# Substitutions in a minibinder against TusA

The target is TusA, a sulfur carrier protein from Gammaproteobacteria: MVDSADSLPSCHAELDTTGLYCPEPIMLMHNKVRDMQAGEVLKVIASDPATTRDVPKFCGFLGHDLLHQCEQEGHYLYFIRLGHS

The starting design is a 94-residue minibinder: SGFLIFVWYDKDGNLRVKVFDERGNVWNYRMRSDEPDAKEVVREVIRRVEEDIEELRRPRAEALIFLVDRYRNRYLMLFRGGEVELLSEEPYHQ

Backbone model:
Amino acid sequence: MVDSADSLPSCHAELDTTGLYCPEPIMLMHNKVRDMQAGEVLKVIASDPATTRDVPKFCGFLGHDLLHQCEQEGHYLYFIRLGHS
Amino acid sequence: SGFLIFVWYDKDGNLRVKVFDERGNVWNYRMRSDEPDAKEVVREVIRRVEEDIEELRRPRAEALIFLVDRYRNRYLMLFRGGEVELLSEEPYHQ
């Protein structure tokens, strides 16, 4: 059901952080979500394995929903729905 | 009130700090630290940031801190009630 392009959540914006390492992926994510509206979905692409830990903590602390997390083509994918602010 | 704080070393060895509050304000710092211990580095950062951001002194203030030390070890910490708690530590992997 998951792990195919047809099953991935729709997104309003995309952010590519491949090649970057902590704290840059999370910092760029936060900068990006500040320009988005509550309820919108951000797709994040990362290569840093630290993001598998950091992204859920970031979402929990800030009240964003981590809708889906998977690996595709050697990268980590995160689909984040922005919470109210 | 919740803050997001990023702490890392730039290529020149300066400690860089970026702070976000809930209202979208951003503070940037460039400082030096001789502290070898990650928690002490974060405490030093908090003391500096508190000079500008009075809300961090309040008992209910919270911050999630992402720190990368000069050896690229990664730390996730929580500041709450005036105390720093280590949530996770991840050694650098090549």
């Amino acid at each position: 059901m998951v792990d195919s392009a047809d099953s991935l959540p729709s997104c309003h914006a995309e952010l590519d952080t491949t090649g970057l390492y902590c704290p840059e992926p999370i910092m760029l994510m936060h900068n990006k979500v500040r320009d988005m509206q509550a309820g919108e979905v951000l797709k994040v692409i990362a290569s840093d394995p630290a993001t598998t830990r950091d992204v859920p903590k970031f979402c929990g602390f800030l009240g964003h929903d981590l809708l889906h997390q998977c690996e595709q083509e050697g990268h980590y994918l995160y689909f984040i729905r922005l919470g109210h602010s | 009130s919740g803050f997001l704080i990023f702490v890392w070393y730039d290529k020149d060895g300066n400690l860089r700090v970026k702070v976000f509050d809930e209202r979208g304000n951003v503070w940037n710092y460039r400082m030096r630290s001789d502290e070898p211990d990650a928690k002490e580095v974060v405490r030093e950062v908090i003391r500096r940031v508190e000079e500008d951001i009075e809300e961090l002194r309040r008992p209910r203030a919270e911050a999630l801190i992402f720190l990368v030390d000069r050896y690229r070890n990664r730390y996730l910490m929580l500041f709450r009630g005036g105390e720093v708690e280590l949530l996770s530590e991840e050694p650098y992997h090549q």

The site on TusA is mostly helical. One stretch carries I26, M27, H30, N31 and R34, and another carries P49, A50, R53, D54, K57, F58, F61 and L62. Target loops add Y21, C22, P23 and D48. The binder faces this surface with its β-strands.

Every structure and every change in binding described here is computed by a model, and none is measured. Each mutant is made from the best design so far and compared with it.

## 1. F20Q and E62Y

Binder F20, on strand 2, rests against target H30, N31 and R34, while binder E62, on strand 4, touches target F61. What happens when they become glutamine and tyrosine?

Result: A large predicted loss, so the starting design stays. The model cannot place this mutant on the target with confidence, which leaves no contacts to interpret. Losing the ring at position 20 may be costly, but the two substitutions cannot be judged separately.

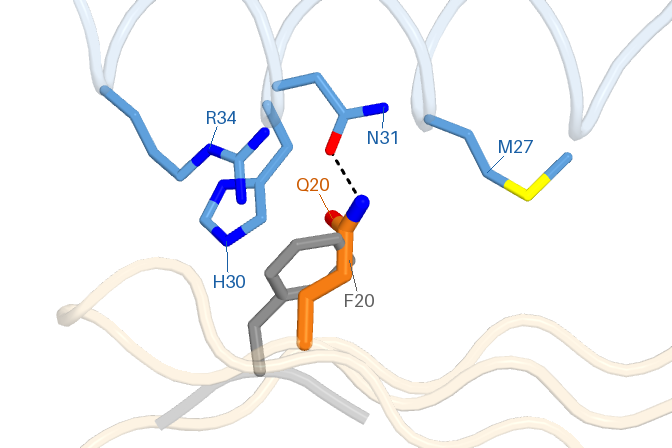
F20Q beside target M27, H30, N31 and R34, with the old side chain gray, the new one orange and the target's residues blue. Here and below, any dashes link polar atoms that lie close in one sampled model; the text goes by what most predictions agree on, which may be fewer bonds.

## 2. E90M

Binder E90, on strand 6, only grazes target A50 and R53. How does methionine compare with glutamate here?

Result: Computed binding goes up sharply, and E90M is carried forward. M90 settles against target A50 and R53, and binder L78 gains contact with target F61. A glutamate near an arginine may look attractive, but this spot seems to prefer a flexible nonpolar chain that can cover the alanine methyl group and the arginine's hydrocarbon stem.

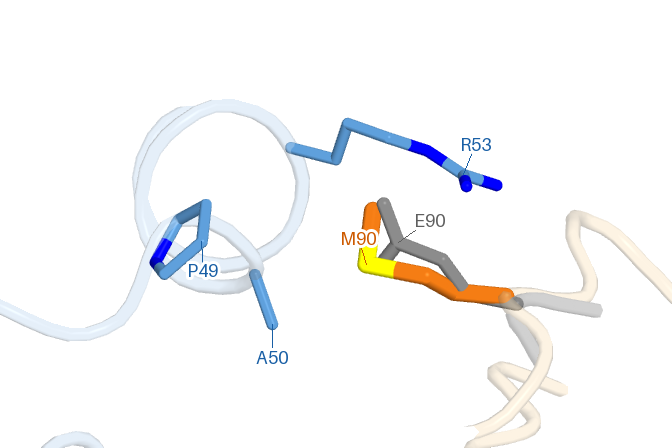
E90M with target P49, A50 and R53.

## 3. F20I

In the best design so far, binder F20 lies against target H30 and N31. What does isoleucine, also hydrophobic, do in its place?

Result: The mutant ranks lower and is dropped. I20 touches target H30 but not N31. Binder L4 also loses target L62, and binder W8 loses target M27. The shorter, branched side chain probably cannot cover as much of the helix as a flat ring does.

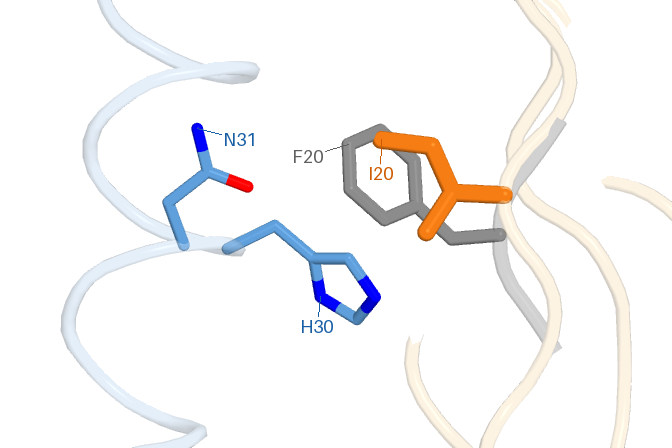
F20I with target H30 and N31.

## 4. A63L

Binder A63, on strand 4, has only marginal contact with target F61. How does the larger leucine fare?

Result: By the model, this mutant is less likely to bind, so alanine stays. L63 still hardly reaches target F61, and the contacts do not explain the loss. Because side chains alternate sides along a strand, one possibility is that the extra bulk points into the binder and crowds it.

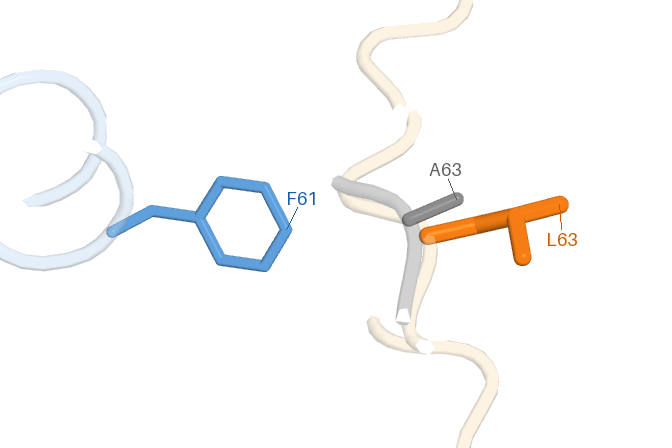
A63L near target F61.

## 5. G2K and L67F

Binder G2, on strand 1, just brushes target F61, and binder L67, on strand 4, has no consistent contact with the target. What follows from lysine at 2 and phenylalanine at 67?

Result: A predicted gain, and both substitutions are kept. K2 lies against target F61 and hydrogen bonds to its backbone, a pairing suited to lysine's long stem and polar tip. F67 stays out of the interface. The new contacts make K2 the likelier cause, though an effect of F67 on the binder's fold cannot be excluded.

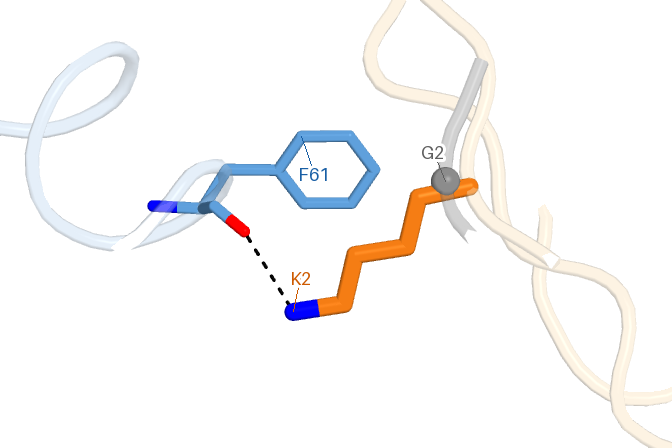
G2K with target F61.

## 6. F6W and H93L

Binder F6, on strand 1, covers the nonpolar target residues P23, I26 and M27. Binder H93 sits in a loop with no stable target contact. How do tryptophan and leucine change the ranking?

Result: The mutant ranks far lower, and neither substitution is kept. W6 retains the old contacts and adds target H30, while L93 remains uninvolved. However, binder F20 loses target N31 and R34, and binder V68 loses target C22. The bigger ring may disturb the fit around it, although its effect is not isolated.

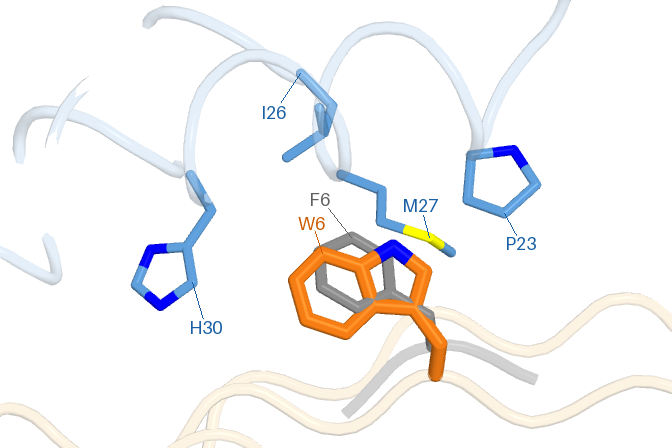
F6W with target P23, I26, M27 and H30.

## 7. S88G

Binder S88, on strand 6, hydrogen bonds to target R53. What is the effect of removing its side chain?

Result: Computed binding is about level, and serine stays. G88 makes only glancing contact with target R53, and binder M90 no longer rests on that arginine. The hydrogen bond seems to be worth little on balance, as is common where water can take a partner's place.

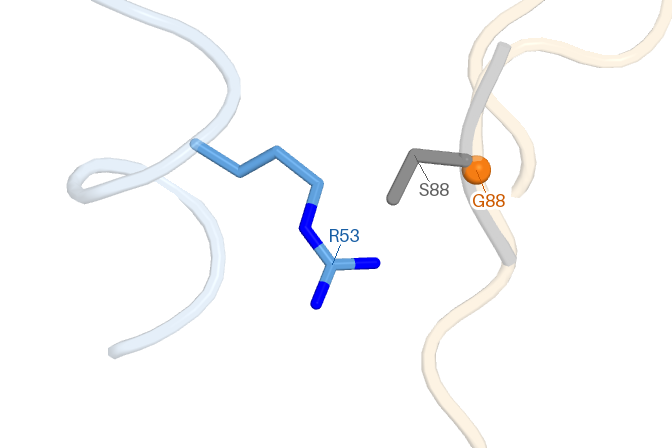
S88G with target R53.

## 8. L4M and K18V

Binder L4, on strand 1, nestles among target H30, F58, F61 and L62. Binder K18, on strand 2, leans on target M27. Where do methionine and valine leave the design?

Result: It is much less likely to bind, by the model, and the pair is discarded. M4 touches the same residues as leucine did, but V18 has no lasting target contact. Valine is probably too short to replace the lysine stem against target M27. A looser fit of the flexible methionine could also contribute.

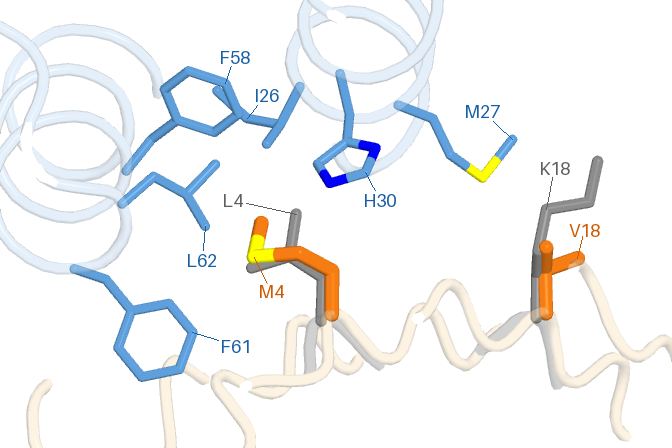
L4M and K18V with target I26, M27, H30, F58, F61 and L62.

## 9. F66G and L76F

Binder F66, on strand 4, contacts target I26 and D54, and binder L76, on strand 5, contacts target K57. What if position 66 becomes glycine and position 76 takes a phenyl ring?

Result: Computed binding goes down steeply, and both are left behind. G66 falls out of contact, and F76 meets target D54 instead of K57. Binder W8 also loses target P23, and binder V68 loses target C22. A plausible reading is that glycine leaves a hollow that the relocated ring cannot fill, though either substitution could do harm.

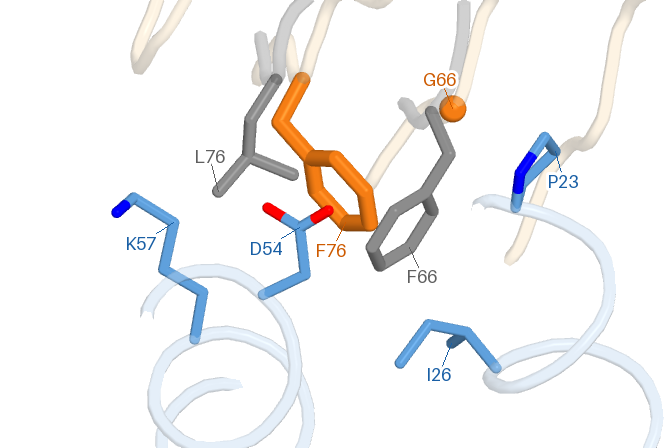
L76F and F66G with target P23, I26, D54 and K57.

## 10. F66W

Binder F66 again starts against target I26 and D54. How does the larger ring system of tryptophan do there?

Result: A predicted loss, so phenylalanine remains. W66 keeps those partners, adds target C22 and F58, and hydrogen bonds to target D54. These richer contacts do not account for the outcome. The indole may be too bulky for a space that suits a phenyl ring.

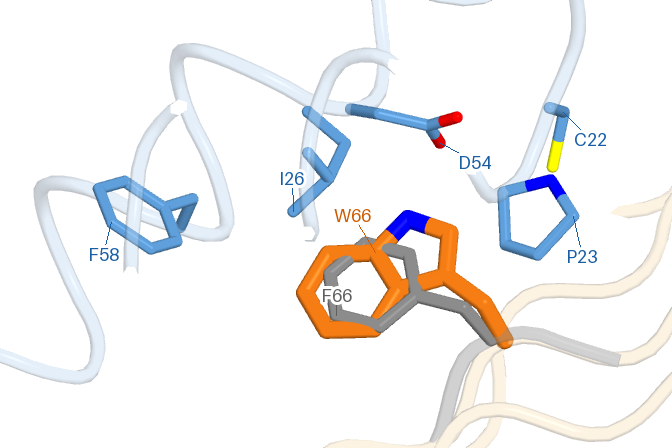
F66W with target C22, P23, I26, D54 and F58.

## 11. V68A

Binder V68, on strand 4, touches C22 in a target loop. What comes of trimming it to alanine?

Result: The mutant ranks higher, and V68A joins E90M, G2K and L67F. A68 still touches target C22. Binder F66 now reaches target F58, binder R72 meets target Y21, and binder R74 rests on target A50, although binder L78 loses target F61. The smaller side chain probably lets the surrounding strands sit more snugly on the target.

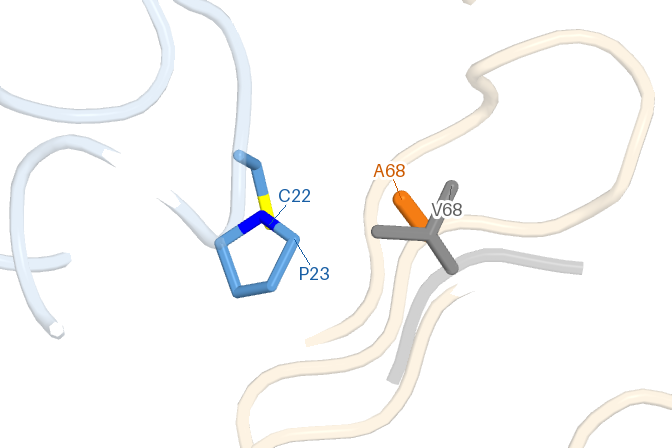
V68A with target C22 and P23.

## 12. E62R

Binder E62 lies against the ring of target F61. Does reversing its charge with arginine matter?

Result: The ranking is essentially unchanged, and glutamate stays. R62 contacts target F61 as before. That contact probably depends on the hydrocarbon portion that both side chains offer, with little role for charge.

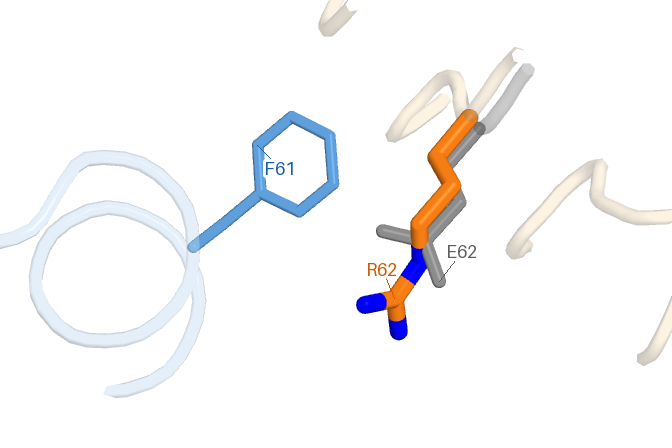
E62R with target F61.

## 13. F20S and F66K

Binder F20 spans target H30, N31 and R34, and binder F66 now meets target I26, D54 and F58. Both patches include polar groups. How do serine at 20 and lysine at 66 fare?

Result: The predicted loss is large, and neither is adopted. S20 hydrogen bonds to target H30, but K66 finds no steady partner, not even target D54. The binder shifts on the target: its K18, L76 and L78 gain contacts with target N31, I26 and F61 respectively, while its L4, E62 and L64 lose target F58, F61 and K57. The new contacts apparently cannot replace the two rings, whose separate shares are unknown.

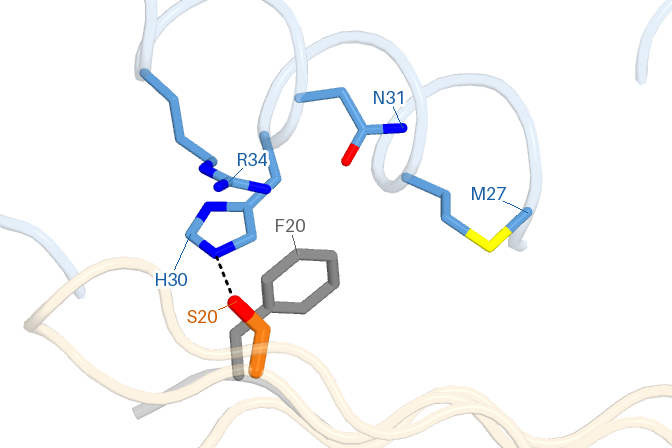
F20S with target M27, H30, N31 and R34.

## 14. F3M and L76Y

Binder F3, on strand 1, scarcely reaches target F61, while binder L76 rests on target K57. What do methionine at 3 and tyrosine at 76 bring?

Result: This mutant ranks much lower and is set aside. M3 remains marginal. Y76 keeps target K57 and both contacts and hydrogen bonds to target D54. Elsewhere, binder E62 loses target F61, binder Y92 loses target Y21, and binder S88 loses its hydrogen bond to target R53. A ring at 76 may be too bulky, which would also fit mutant 9, but both mutants carry a second substitution.

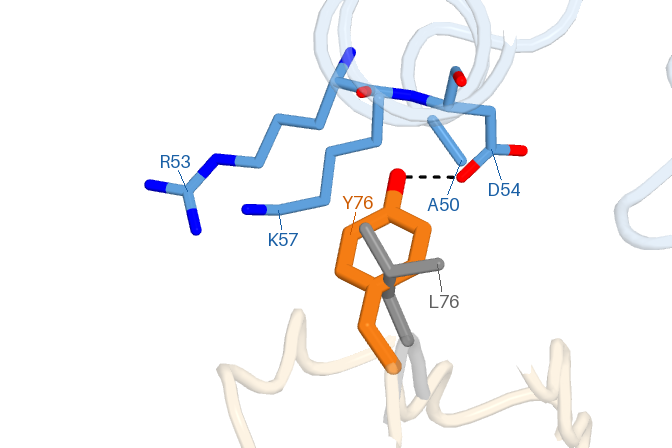
L76Y with target A50, R53, D54 and K57.

## 15. A68Y

Binder A68 sits against target C22. What happens with a tyrosine facing this loop?

Result: Computed binding falls a long way, so alanine is retained. Y68 touches target C22 and P23, and binder R74 gains a salt bridge to target D54. Binder R72 loses target Y21, however, and binder M90 loses target P49. Alanine ranks above valine and far above tyrosine, which suggests that there is little room here.

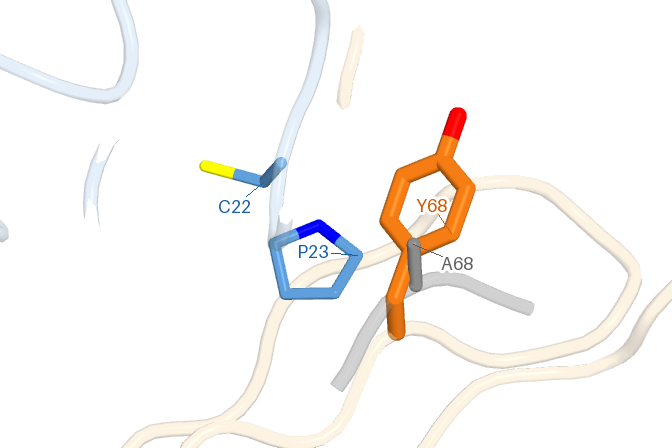
A68Y with target C22 and P23.

## 16. F20N and L64D

Binder F20 covers target H30, N31 and R34, and binder L64, on strand 4, lies against target K57 and F61. How do asparagine at 20 and aspartate at 64 compare?

Result: The model finds the mutant far less likely to bind, and it is not kept. N20 touches and hydrogen bonds to target H30 alone. D64 forms a salt bridge with target K57 but gives up F61. Binder K18 gains a hydrogen bond to target N31, and binder F66 reaches target K57. Meanwhile, binder K2 loses its hydrogen bond to target F61, binder E62 parts from that same residue, and binder L4 loses target L62. The polar pairings probably fail to repay the lost nonpolar packing, with neither substitution isolated.

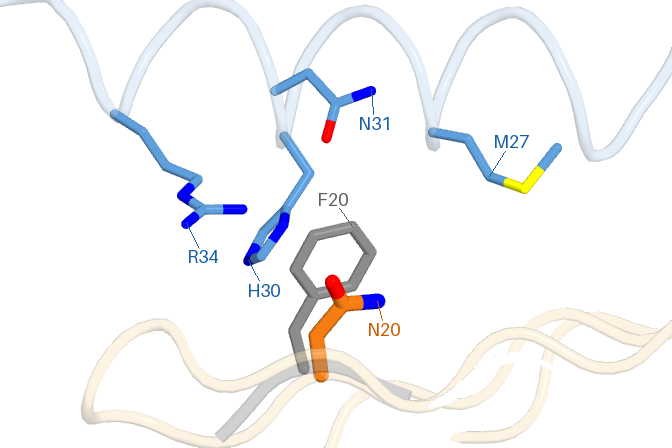
F20N with target M27, H30, N31 and R34.

## 17. E62L

Binder E62 still contacts target F61. What does an uncharged leucine do beside that ring?

Result: There is no clear predicted gain or loss, and glutamate remains. The leucine touches target F61, while binder F66 loses target F58. With glutamate, arginine and leucine ranking alike, this position appears tolerant.

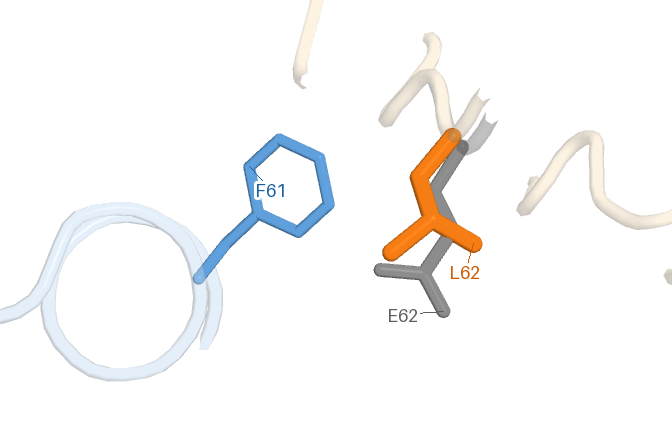
E62L with target F61.

## What the predictions favor against TusA

The best design overall carries G2K, L67F, V68A and E90M. It ranks far higher than the start, and its interface is predicted with confidence.

Its sequence is: SKFLIFVWYDKDGNLRVKVFDERGNVWNYRMRSDEPDAKEVVREVIRRVEEDIEELRRPRAEALIFFADRYRNRYLMLFRGGEVELLSEMPYHQ

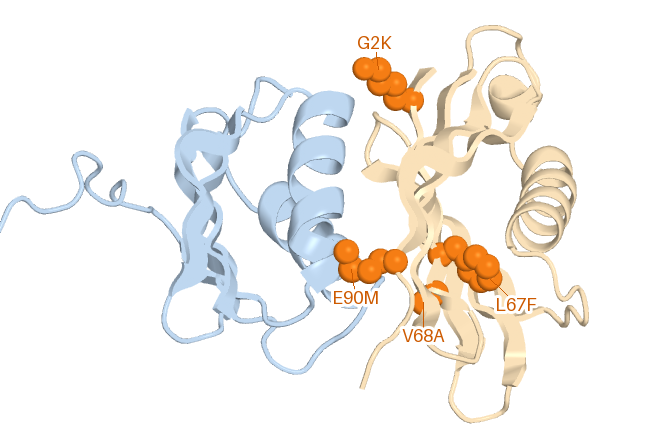
The whole final complex, with the target pale blue, the binder pale orange and the side chains that differ from the start as orange spheres.

The predictions favor a closely fitted, largely nonpolar face on the binder's strands. Binder L4, F6, W8, L64 and F66, together with the long side chain of K18, cover target P23, I26, M27, F58 and F61, while binder F20 lies across target H30, N31 and R34. Single substitutions support phenylalanine over isoleucine at 20 and over tryptophan at 66. The case for keeping binder L4, F6, K18, L64 and L76 is less direct, because it comes from paired substitutions.

Around that center, the model prefers a small residue at binder position 68, facing target C22, and methionine over glutamate at 90, against target P49, A50 and R53. Lysine at binder position 2 probably helps by engaging target F61. Binder R74 keeps a salt bridge to target D48, though its value is untested. Binder position 62 accepts either charge or a leucine, and 88 tolerates glycine.

The predictions disfavor extra bulk at binder positions 63, 66 and 68, and possibly at 6 and 76. They also disfavor the mutants that trade nonpolar packing at 20, 64 or 66 for polar groups. Several lower-ranked mutants gain a hydrogen bond or salt bridge, so a new contact is best weighed against the fit of the whole interface.